Interviewer: The target is mitochondrial glutaredoxin-related protein 5 from Rhabditida.

Target sequence: MLRILQRQLISTSRLCSTAAPTLSSELRSKIDKMVKSDDVVVFMKGTQQEPMCGFSRNVKLVLDFHNVKFNDYNVLEDAELREGIKLYSDWPTIPQVYVKGEFVGGCDIMVQMHKDGEISDFFDSKGIPNKYGEKK

Starting minibinder sequence: EPPEPRSFPFSAEELRANLELIIALAEQTRKYVRSGRQRRRALEFVRIRYAEFLIAARRYRERHQ

The predicted pose of the binder on its target:
Amino acid sequence: MLRILQRQLISTSRLCSTAAPTLSSELRSKIDKMVKSDDVVVFMKGTQQEPMCGFSRNVKLVLDFHNVKFNDYNVLEDAELREGIKLYSDWPTIPQVYVKGEFVGGCDIMVQMHKDGEISDFFDSKGIPNKYGEKK
Amino acid sequence: EPPEPRSFPFSAEELRANLELIIALAEQTRKYVRSGRQRRRALEFVRIRYAEFLIAARRYRERHQ
Repeated sequence: MLRILQRQLISTSRLCSTAAPTLSSELRSKIDKMVKSDDVVVFMKGTQQEPMCGFSRNVKLVLDFHNVKFNDYNVLEDAELREGIKLYSDWPTIPQVYVKGEFVGGCDIMVQMHKDGEISDFFDSKGIPNKYGEKK
Repeated sequence: EPPEPRSFPFSAEELRANLELIIALAEQTRKYVRSGRQRRRALEFVRIRYAEFLIAARRYRERHQ
């Protein structure tokens, strides 16, 4: 019995991992401030001037096409932030888009919203200026 | 000896996703952008993105020859 448990522990899934990773209250507070730093905030690999992965670039392209202003945070500069933001949103990938402090989605969601013609209506509903917003 | 980029920016999957998005941007422009000025600016945006795609795709092919 004990040897079986130790052999499973050698495969390193339970003992080397003391518990599921949790988001410290300090890091959660920091991320809370970041997502509220602008109406639209993107956590990405690289910056909006120099995206460092194609998915981060695609999120930038959607937002730029619609002339939606956003603040970006480069997770490649901060490994704690990179892992913390995934716990914060309960979303496992980068990029991540936040609007009015609320998580909206990553690359797949933003691209799908664009394909469905939903981007302008979404940002209009949040009172966020965009290129193709309705007059009404 | 050509320099090898540390952060090779695009995999084949990322290039395909980027091209599909560029096509979708063009389709959105044709469907929903009615102002002639906005339409011209949107098509110019798409054209620039396509030129950037071609450069990235060429670099990818050169790295994988």

All structures and binding outcomes here are computed predictions, not measurements.

What does Phe45→Met do to the binder?

Designer: It is predicted to be harmful. Phe45, in the binder's second helix, rests against the target's Asp64 and Phe65, and with methionine the binder has no reliable placement. A flexible chain probably replaces that flat ring poorly. The starting sequence remains the working design.

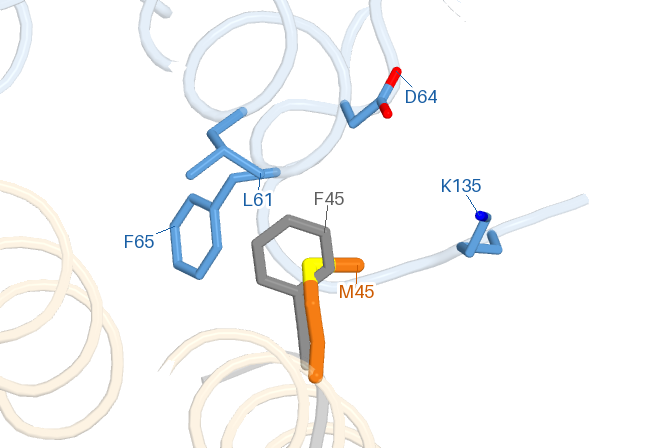
Phe45→Met, with the old side chain in gray, the new in orange, and target residues including Leu61, Asp64 and Phe65 in blue. Only one of the repeated predictions is pictured each time, with dashes for its possible hydrogen bonds; the text follows the consensus of the predictions, so the two can differ.

Interviewer: How about Phe10→Leu/Glu14→Asp/Ala24→Thr?

Designer: That set is predicted to be very harmful and is dropped. The binder's loop residue Phe10 lies against target Cys53, Gly54 and Arg57. In its first helix, Glu14 hydrogen-bonds to the target's Gly54 backbone, while Ala24 grazes target His114 and Lys115. The edited binder's position is uncertain. Aspartate may be too short for that hydrogen bond, but the three effects cannot be separated.

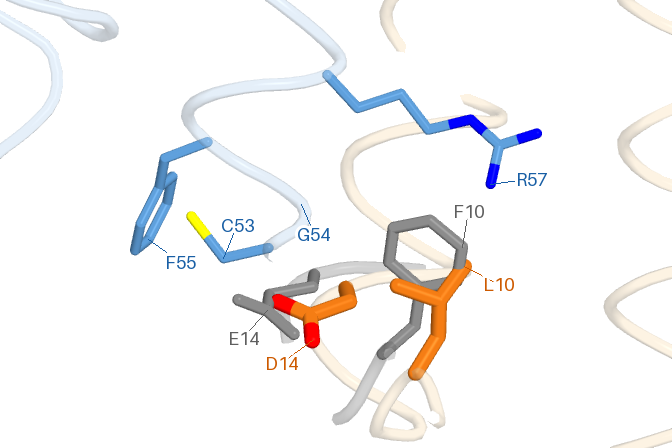
Glu14→Asp and Phe10→Leu beside target Cys53, Gly54, Phe55 and Arg57.

Interviewer: And Arg41→Glu, in the second helix?

Designer: The prediction is that it helps greatly. Arginine has no consistent partner, whereas glutamate forms a salt bridge with target Lys131. Reversing the charge plausibly turns an unfavorable neighbor into an anchor. The binder's Ala24 also gains a backbone hydrogen bond to target His114. This becomes the working design.

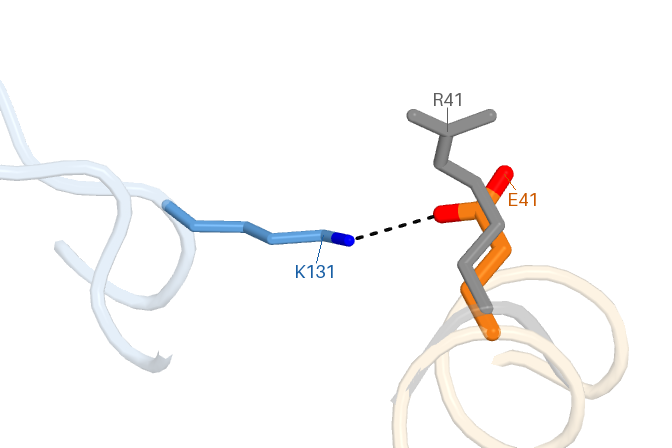
Arg41→Glu with the target's Lys131.

Interviewer: What happens with Phe45→Ala?

Designer: It is predicted to be very harmful, so Phe45 stays. Alanine removes the ring that covers target Asp64 and Phe65, and no dependable complex emerges. Together with the methionine design, this suggests the patch needs a broad nonpolar face, which a methyl group cannot supply.

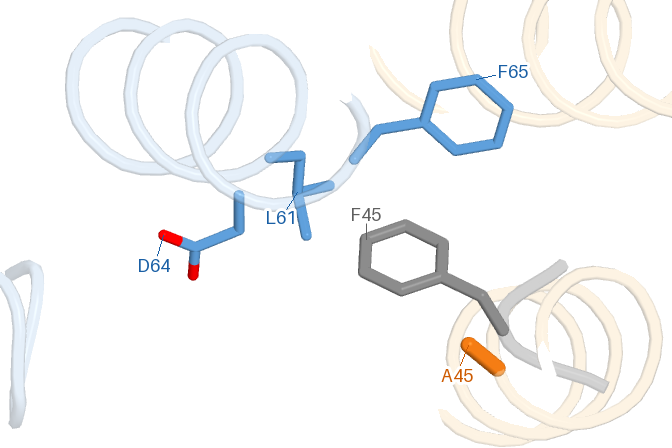
Phe45→Ala opposite target Leu61, Asp64 and Phe65.

Interviewer: What about Arg6→Pro, in the binder's opening loop?

Designer: This edit is predicted to be very helpful and joins the working design. Arginine's salt bridge with target Glu50 goes, and proline sits against target Arg57 instead. The binder's Phe8 gains contact with target Pro51, while its Phe10 leaves Arg57. Proline restricts the backbone, so it may steady the loop, and removing a positive charge near Arg57 may also outweigh the lost bridge.

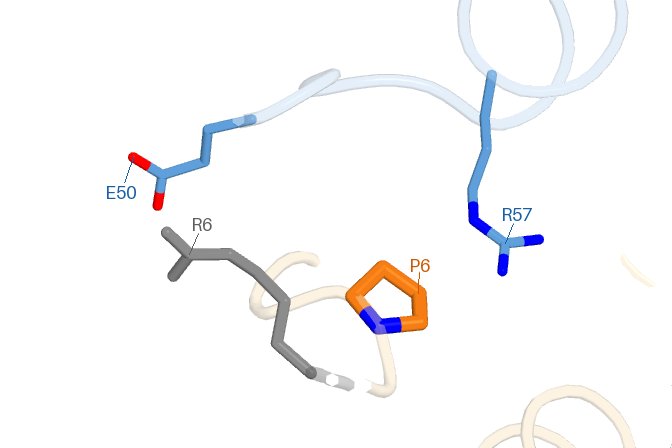
Arg6→Pro near target Glu50 and Arg57.

Interviewer: How does Arg49→Ile fare?

Designer: It is predicted to do great harm, and Arg49 is retained. This second-helix arginine touches target Leu61 but lies near the like charge of target Arg57. Isoleucine removes that pairing and still meets Leu61, while the binder's Phe10 displaces its Pro6 as a partner of Arg57. These contacts do not readily explain so large a loss.

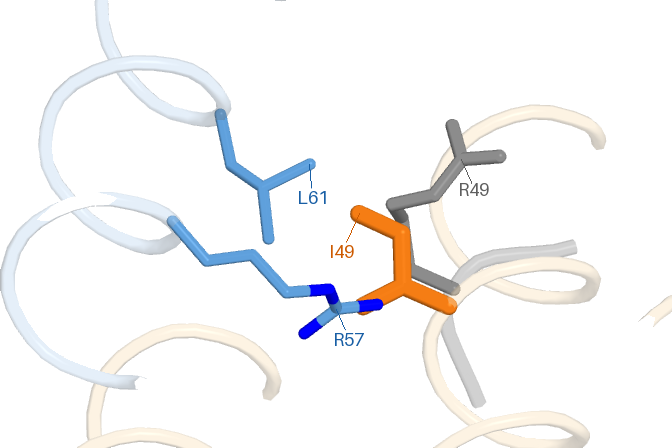
Arg49→Ile alongside target Arg57 and Leu61.

Interviewer: What comes of Gln38→Ser?

Designer: A very harmful effect is predicted, so the edit is left out. From the second helix, Gln38 hydrogen-bonds to the target's Lys131 backbone and leans on its Tyr132. With serine, the binder cannot be placed with confidence. Lost reach might matter, or serine's poor fit in helices, but the cause is uncertain.

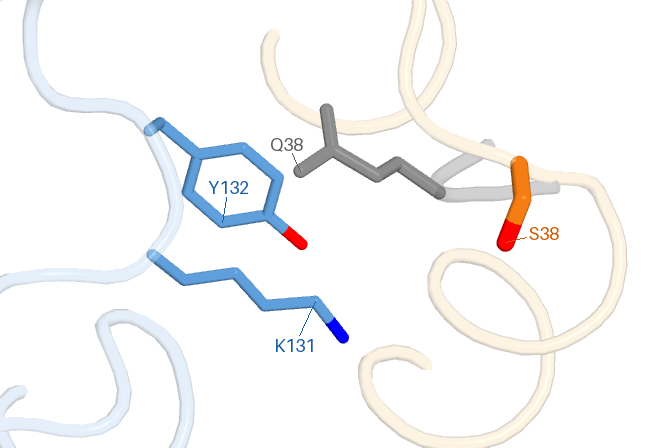
Gln38→Ser, overlaid on the earlier design's pose, with target Lys131 and Tyr132.

Interviewer: And Ser7→Thr/Ala24→Asn/Leu25→Tyr?

Designer: Together they are predicted to be very harmful, and none is kept. In the working design, Ser7 hydrogen-bonds to target Glu50, Ala24 lies close against target His114 and Lys115, and Leu25 contacts target Phe65 and His114. The variant has no convincing bound arrangement. Larger side chains at 24 and 25 could crowd the first helix off the target, though no single edit can be blamed.

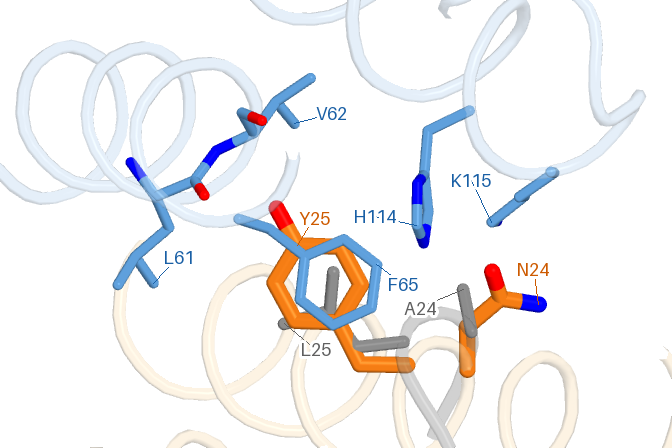
Leu25→Tyr and Ala24→Asn among target residues including Phe65, His114 and Lys115.

Interviewer: What does Leu21→Phe/Gln38→Ser/Arg49→Leu give?

Designer: This combination is also predicted to be very harmful, and the working design stands. Leu21, in the first helix, nestles among target Asn58, Leu61, Val62 and Val111, where phenylalanine may be too bulky. However, there is no trustworthy complex to inspect. Serine at 38 is already damaging alone, as is another nonpolar replacement at 49, so this says little about phenylalanine.

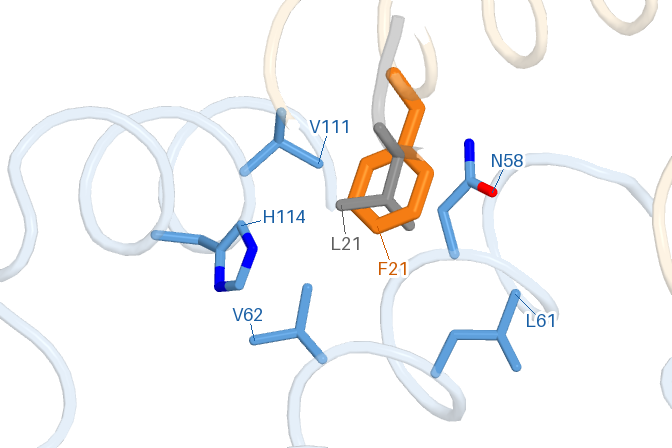
Leu21→Phe amid target Asn58, Leu61, Val62, Val111 and His114.

Interviewer: How about Tyr32→Leu, in the first helix?

Designer: It is predicted to be harmless, with no real gain, so tyrosine stays. Tyr32 only brushes target Gly117. Leucine reaches target Phe65 and Tyr132, but the binder's Val33 loses its own contact with Tyr132. One nonpolar contact seems to be traded for another.

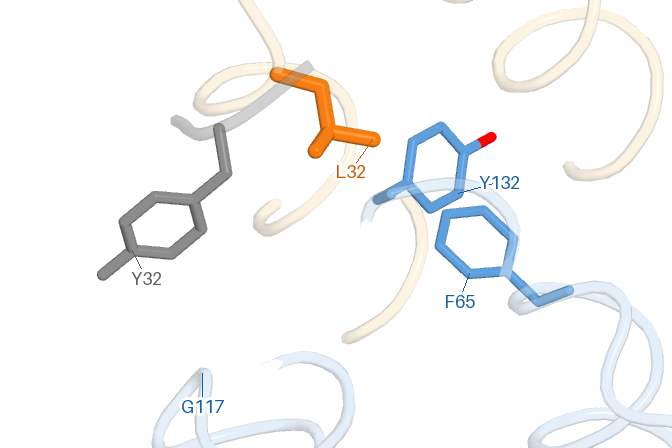
Tyr32→Leu with target Phe65, Gly117 and Tyr132.

Interviewer: What is the effect of Ala24→Leu/Leu25→Gln/Tyr32→Pro?

Designer: Severe harm is predicted, and the set is discarded. The binder's placement becomes unreliable, and each edit offers a possible reason. Leucine adds bulk beside target His114 and Lys115, glutamine brings a polar group to target Phe65, and proline can disrupt the helix near target Gly117.

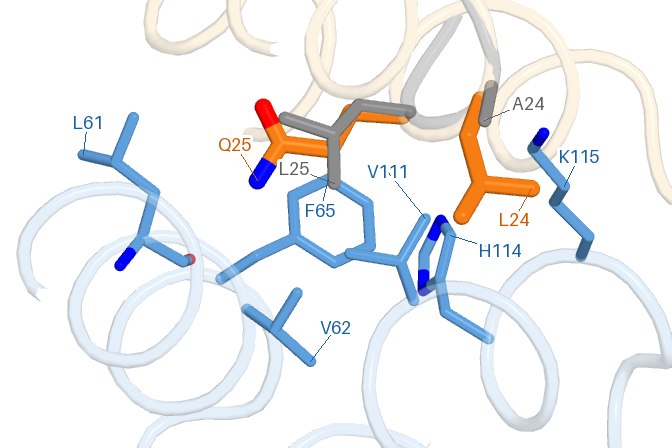
Leu25→Gln and Ala24→Leu, overlaid on the earlier design's pose, near target Phe65, His114 and Lys115.

Interviewer: And Glu14→Lys on its own?

Designer: That is predicted to be very harmful, so Glu14 remains. Glutamate fits against target Gly54 and Phe55 and hydrogen-bonds to the Gly54 backbone. With lysine, no clear docking is found. These target residues begin a helix, where exposed backbone NH groups generally welcome a negative acceptor, a role lysine cannot fill.

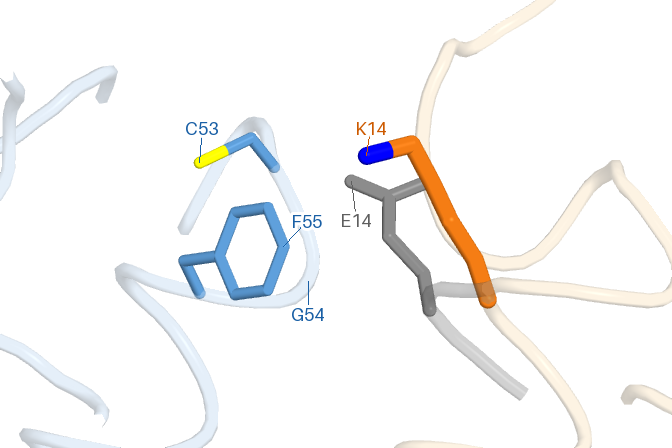
Glu14→Lys next to target Cys53, Gly54 and Phe55.

Interviewer: What about Pro2→Glu/Phe10→Leu/Gln28→Tyr?

Designer: The combination is predicted to be helpful, and all three edits enter the working design. In the first helix, Gln28 touches target His114 and hydrogen-bonds to the target's Lys115 backbone. Tyrosine gives up that bond but spreads across target Phe65, His66, His114 and Tyr132.

Position 2 has no lasting target contact either way, and Leu10 only skims target Gly54, where phenylalanine sits more closely. Elsewhere, the binder's Tyr32 settles onto target Gly117, and its Ala17 loses a backbone hydrogen bond to target Asn58. The new aromatic packing is a plausible source of the gain, but no design tests it alone.

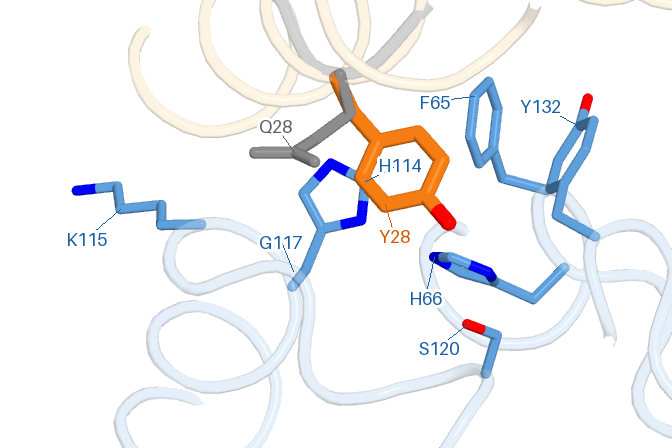
Gln28→Tyr among target residues including Phe65, His66, His114 and Tyr132.

Interviewer: How does Leu10→Arg/Glu14→Pro/Ala17→Met turn out?

Designer: It is predicted to be very harmful and is not carried forward. Arg10 finds no stable partner, Pro14 loses glutamate's hydrogen bond and hardly reaches target Gly54, and Met17 touches target Phe55 just as alanine does. The binder's loop also loosens, with Pro6 leaving target Arg57 and Phe8 leaving target Pro51 and Met52. Losing Glu14 would fit the earlier results as a cause, although the other edits may contribute.

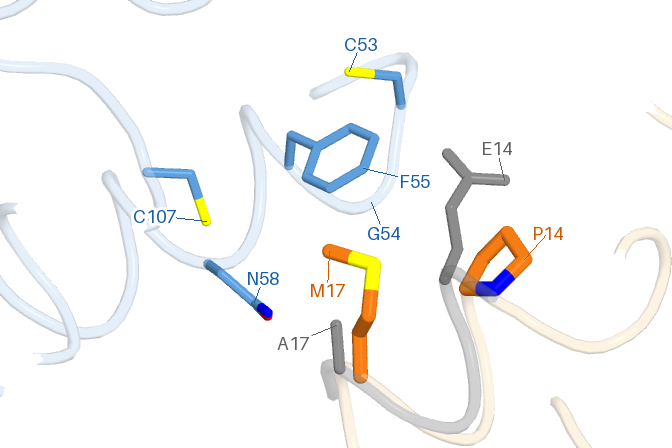
Ala17→Met and Glu14→Pro near target Cys53, Gly54, Phe55 and Asn58.

Interviewer: What does Tyr32→Arg do?

Designer: The prediction is a harmless swap, and the working design keeps tyrosine. Either side chain lies against target Gly117. Since leucine is tolerated too, this position appears to care little about charge or aromatic character.

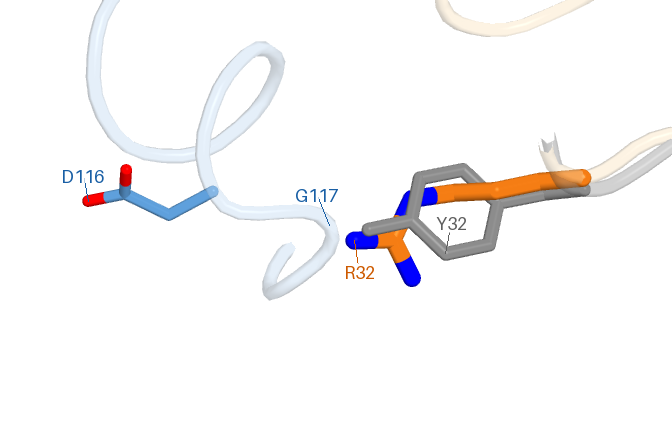
Tyr32→Arg beside target Asp116 and Gly117.

Interviewer: And Gln38→Ala?

Designer: It is predicted to be harmless, though it brings no advantage and is not adopted. Alanine loses the hydrogen bond to the target's Lys131 backbone and most of the contact with target Tyr132. That bond therefore looks dispensable here, and shortness alone cannot explain the serine result. Alanine suits helices better than serine, which may matter. The working design has also changed, and its Tyr28 now reaches Tyr132 as well.

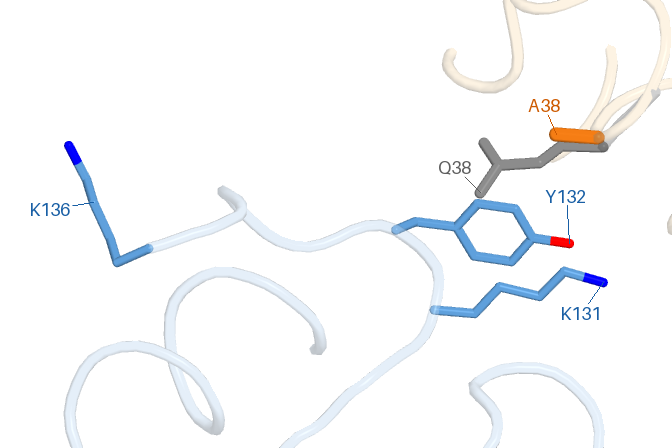
Gln38→Ala with target Lys131, Tyr132 and Lys136.

Interviewer: What happens with Leu21→Tyr?

Designer: That edit is predicted to be harmful, so leucine stays. Tyrosine still meets target Leu61 and Val62 and adds a hydrogen bond to the Val62 backbone, but it loses target Asn58 and Val111. The binder's Tyr28 also picks up target Gly117. The new contacts apparently do not make up for leucine's compact fit in this largely nonpolar spot.

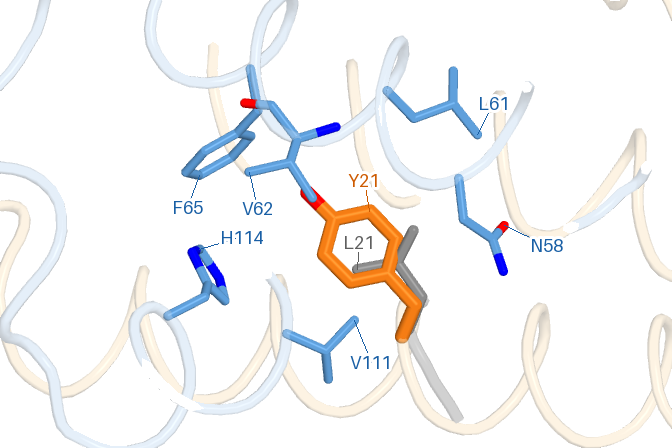
Leu21→Tyr amid target residues including Asn58, Leu61, Val62 and Val111.

Interviewer: How about Leu21→Lys/Tyr32→Phe/Phe45→Tyr?

Designer: These edits are predicted to be very harmful together and are set aside. The bound position is left unresolved. Lysine would probably bury a charge among target Leu61, Val62 and Val111, while Tyr45 adds a hydroxyl near target Leu61, Asp64 and Phe65. Phe32, by target Gly117, seems the mildest change, but their shares are unknown.

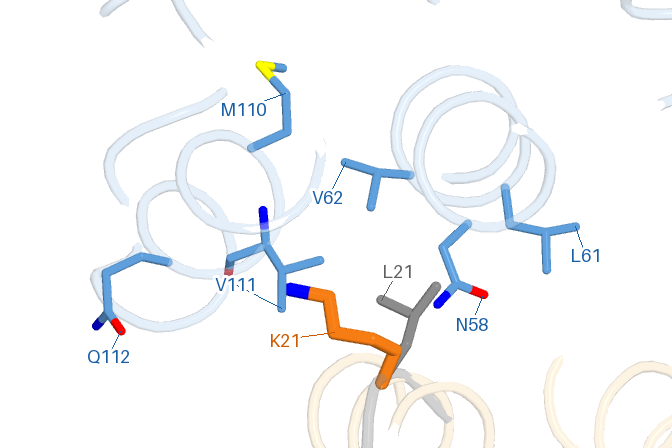
Leu21→Lys, overlaid on the earlier design's pose, near target Asn58, Leu61, Val62 and Val111.

Interviewer: Which design ranks best overall?

Designer: The one carrying Pro2→Glu/Arg6→Pro/Phe10→Leu/Gln28→Tyr/Arg41→Glu. It ranks far above the start, and its interface is predicted with confidence.

Final sequence: EEPEPPSFPLSAEELRANLELIIALAEYTRKYVRSGRQRREALEFVRIRYAEFLIAARRYRERHQ

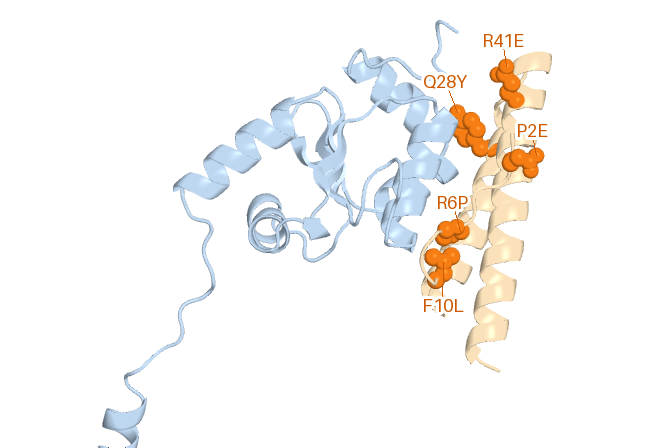
The whole final complex, with the target in pale blue, the binder in pale orange, and side chains that differ from the start as orange spheres.

Interviewer: What does this target want from a binder?

Designer: The predictions favor a nonpolar center over the target's Leu61, Val62, Phe65 and Val111. On the binder, that means leucine at 21 and phenylalanine at 45, with Leu25 and Tyr28 extending the patch toward target His114 and a small Ala24 alongside. The evidence for those last three comes only from combined edits.

Around that center, they favor glutamate at 14 for the target's Gly54 backbone, glutamate at 41 for its Lys131, and proline at 6 against its Arg57. Arginine is preferred to isoleucine at 49 despite the nearby like charge. Position 32 accepts tyrosine, leucine or arginine, and 38 accepts glutamine or alanine.

They argue against lysine at 14, serine at 38, removing the ring at 45, and bulkier or charged residues at 21. An extra hydrogen bond or salt bridge is not enough by itself: at both 6 and 21, the predictions favor the side chain that gives one up and packs against the target.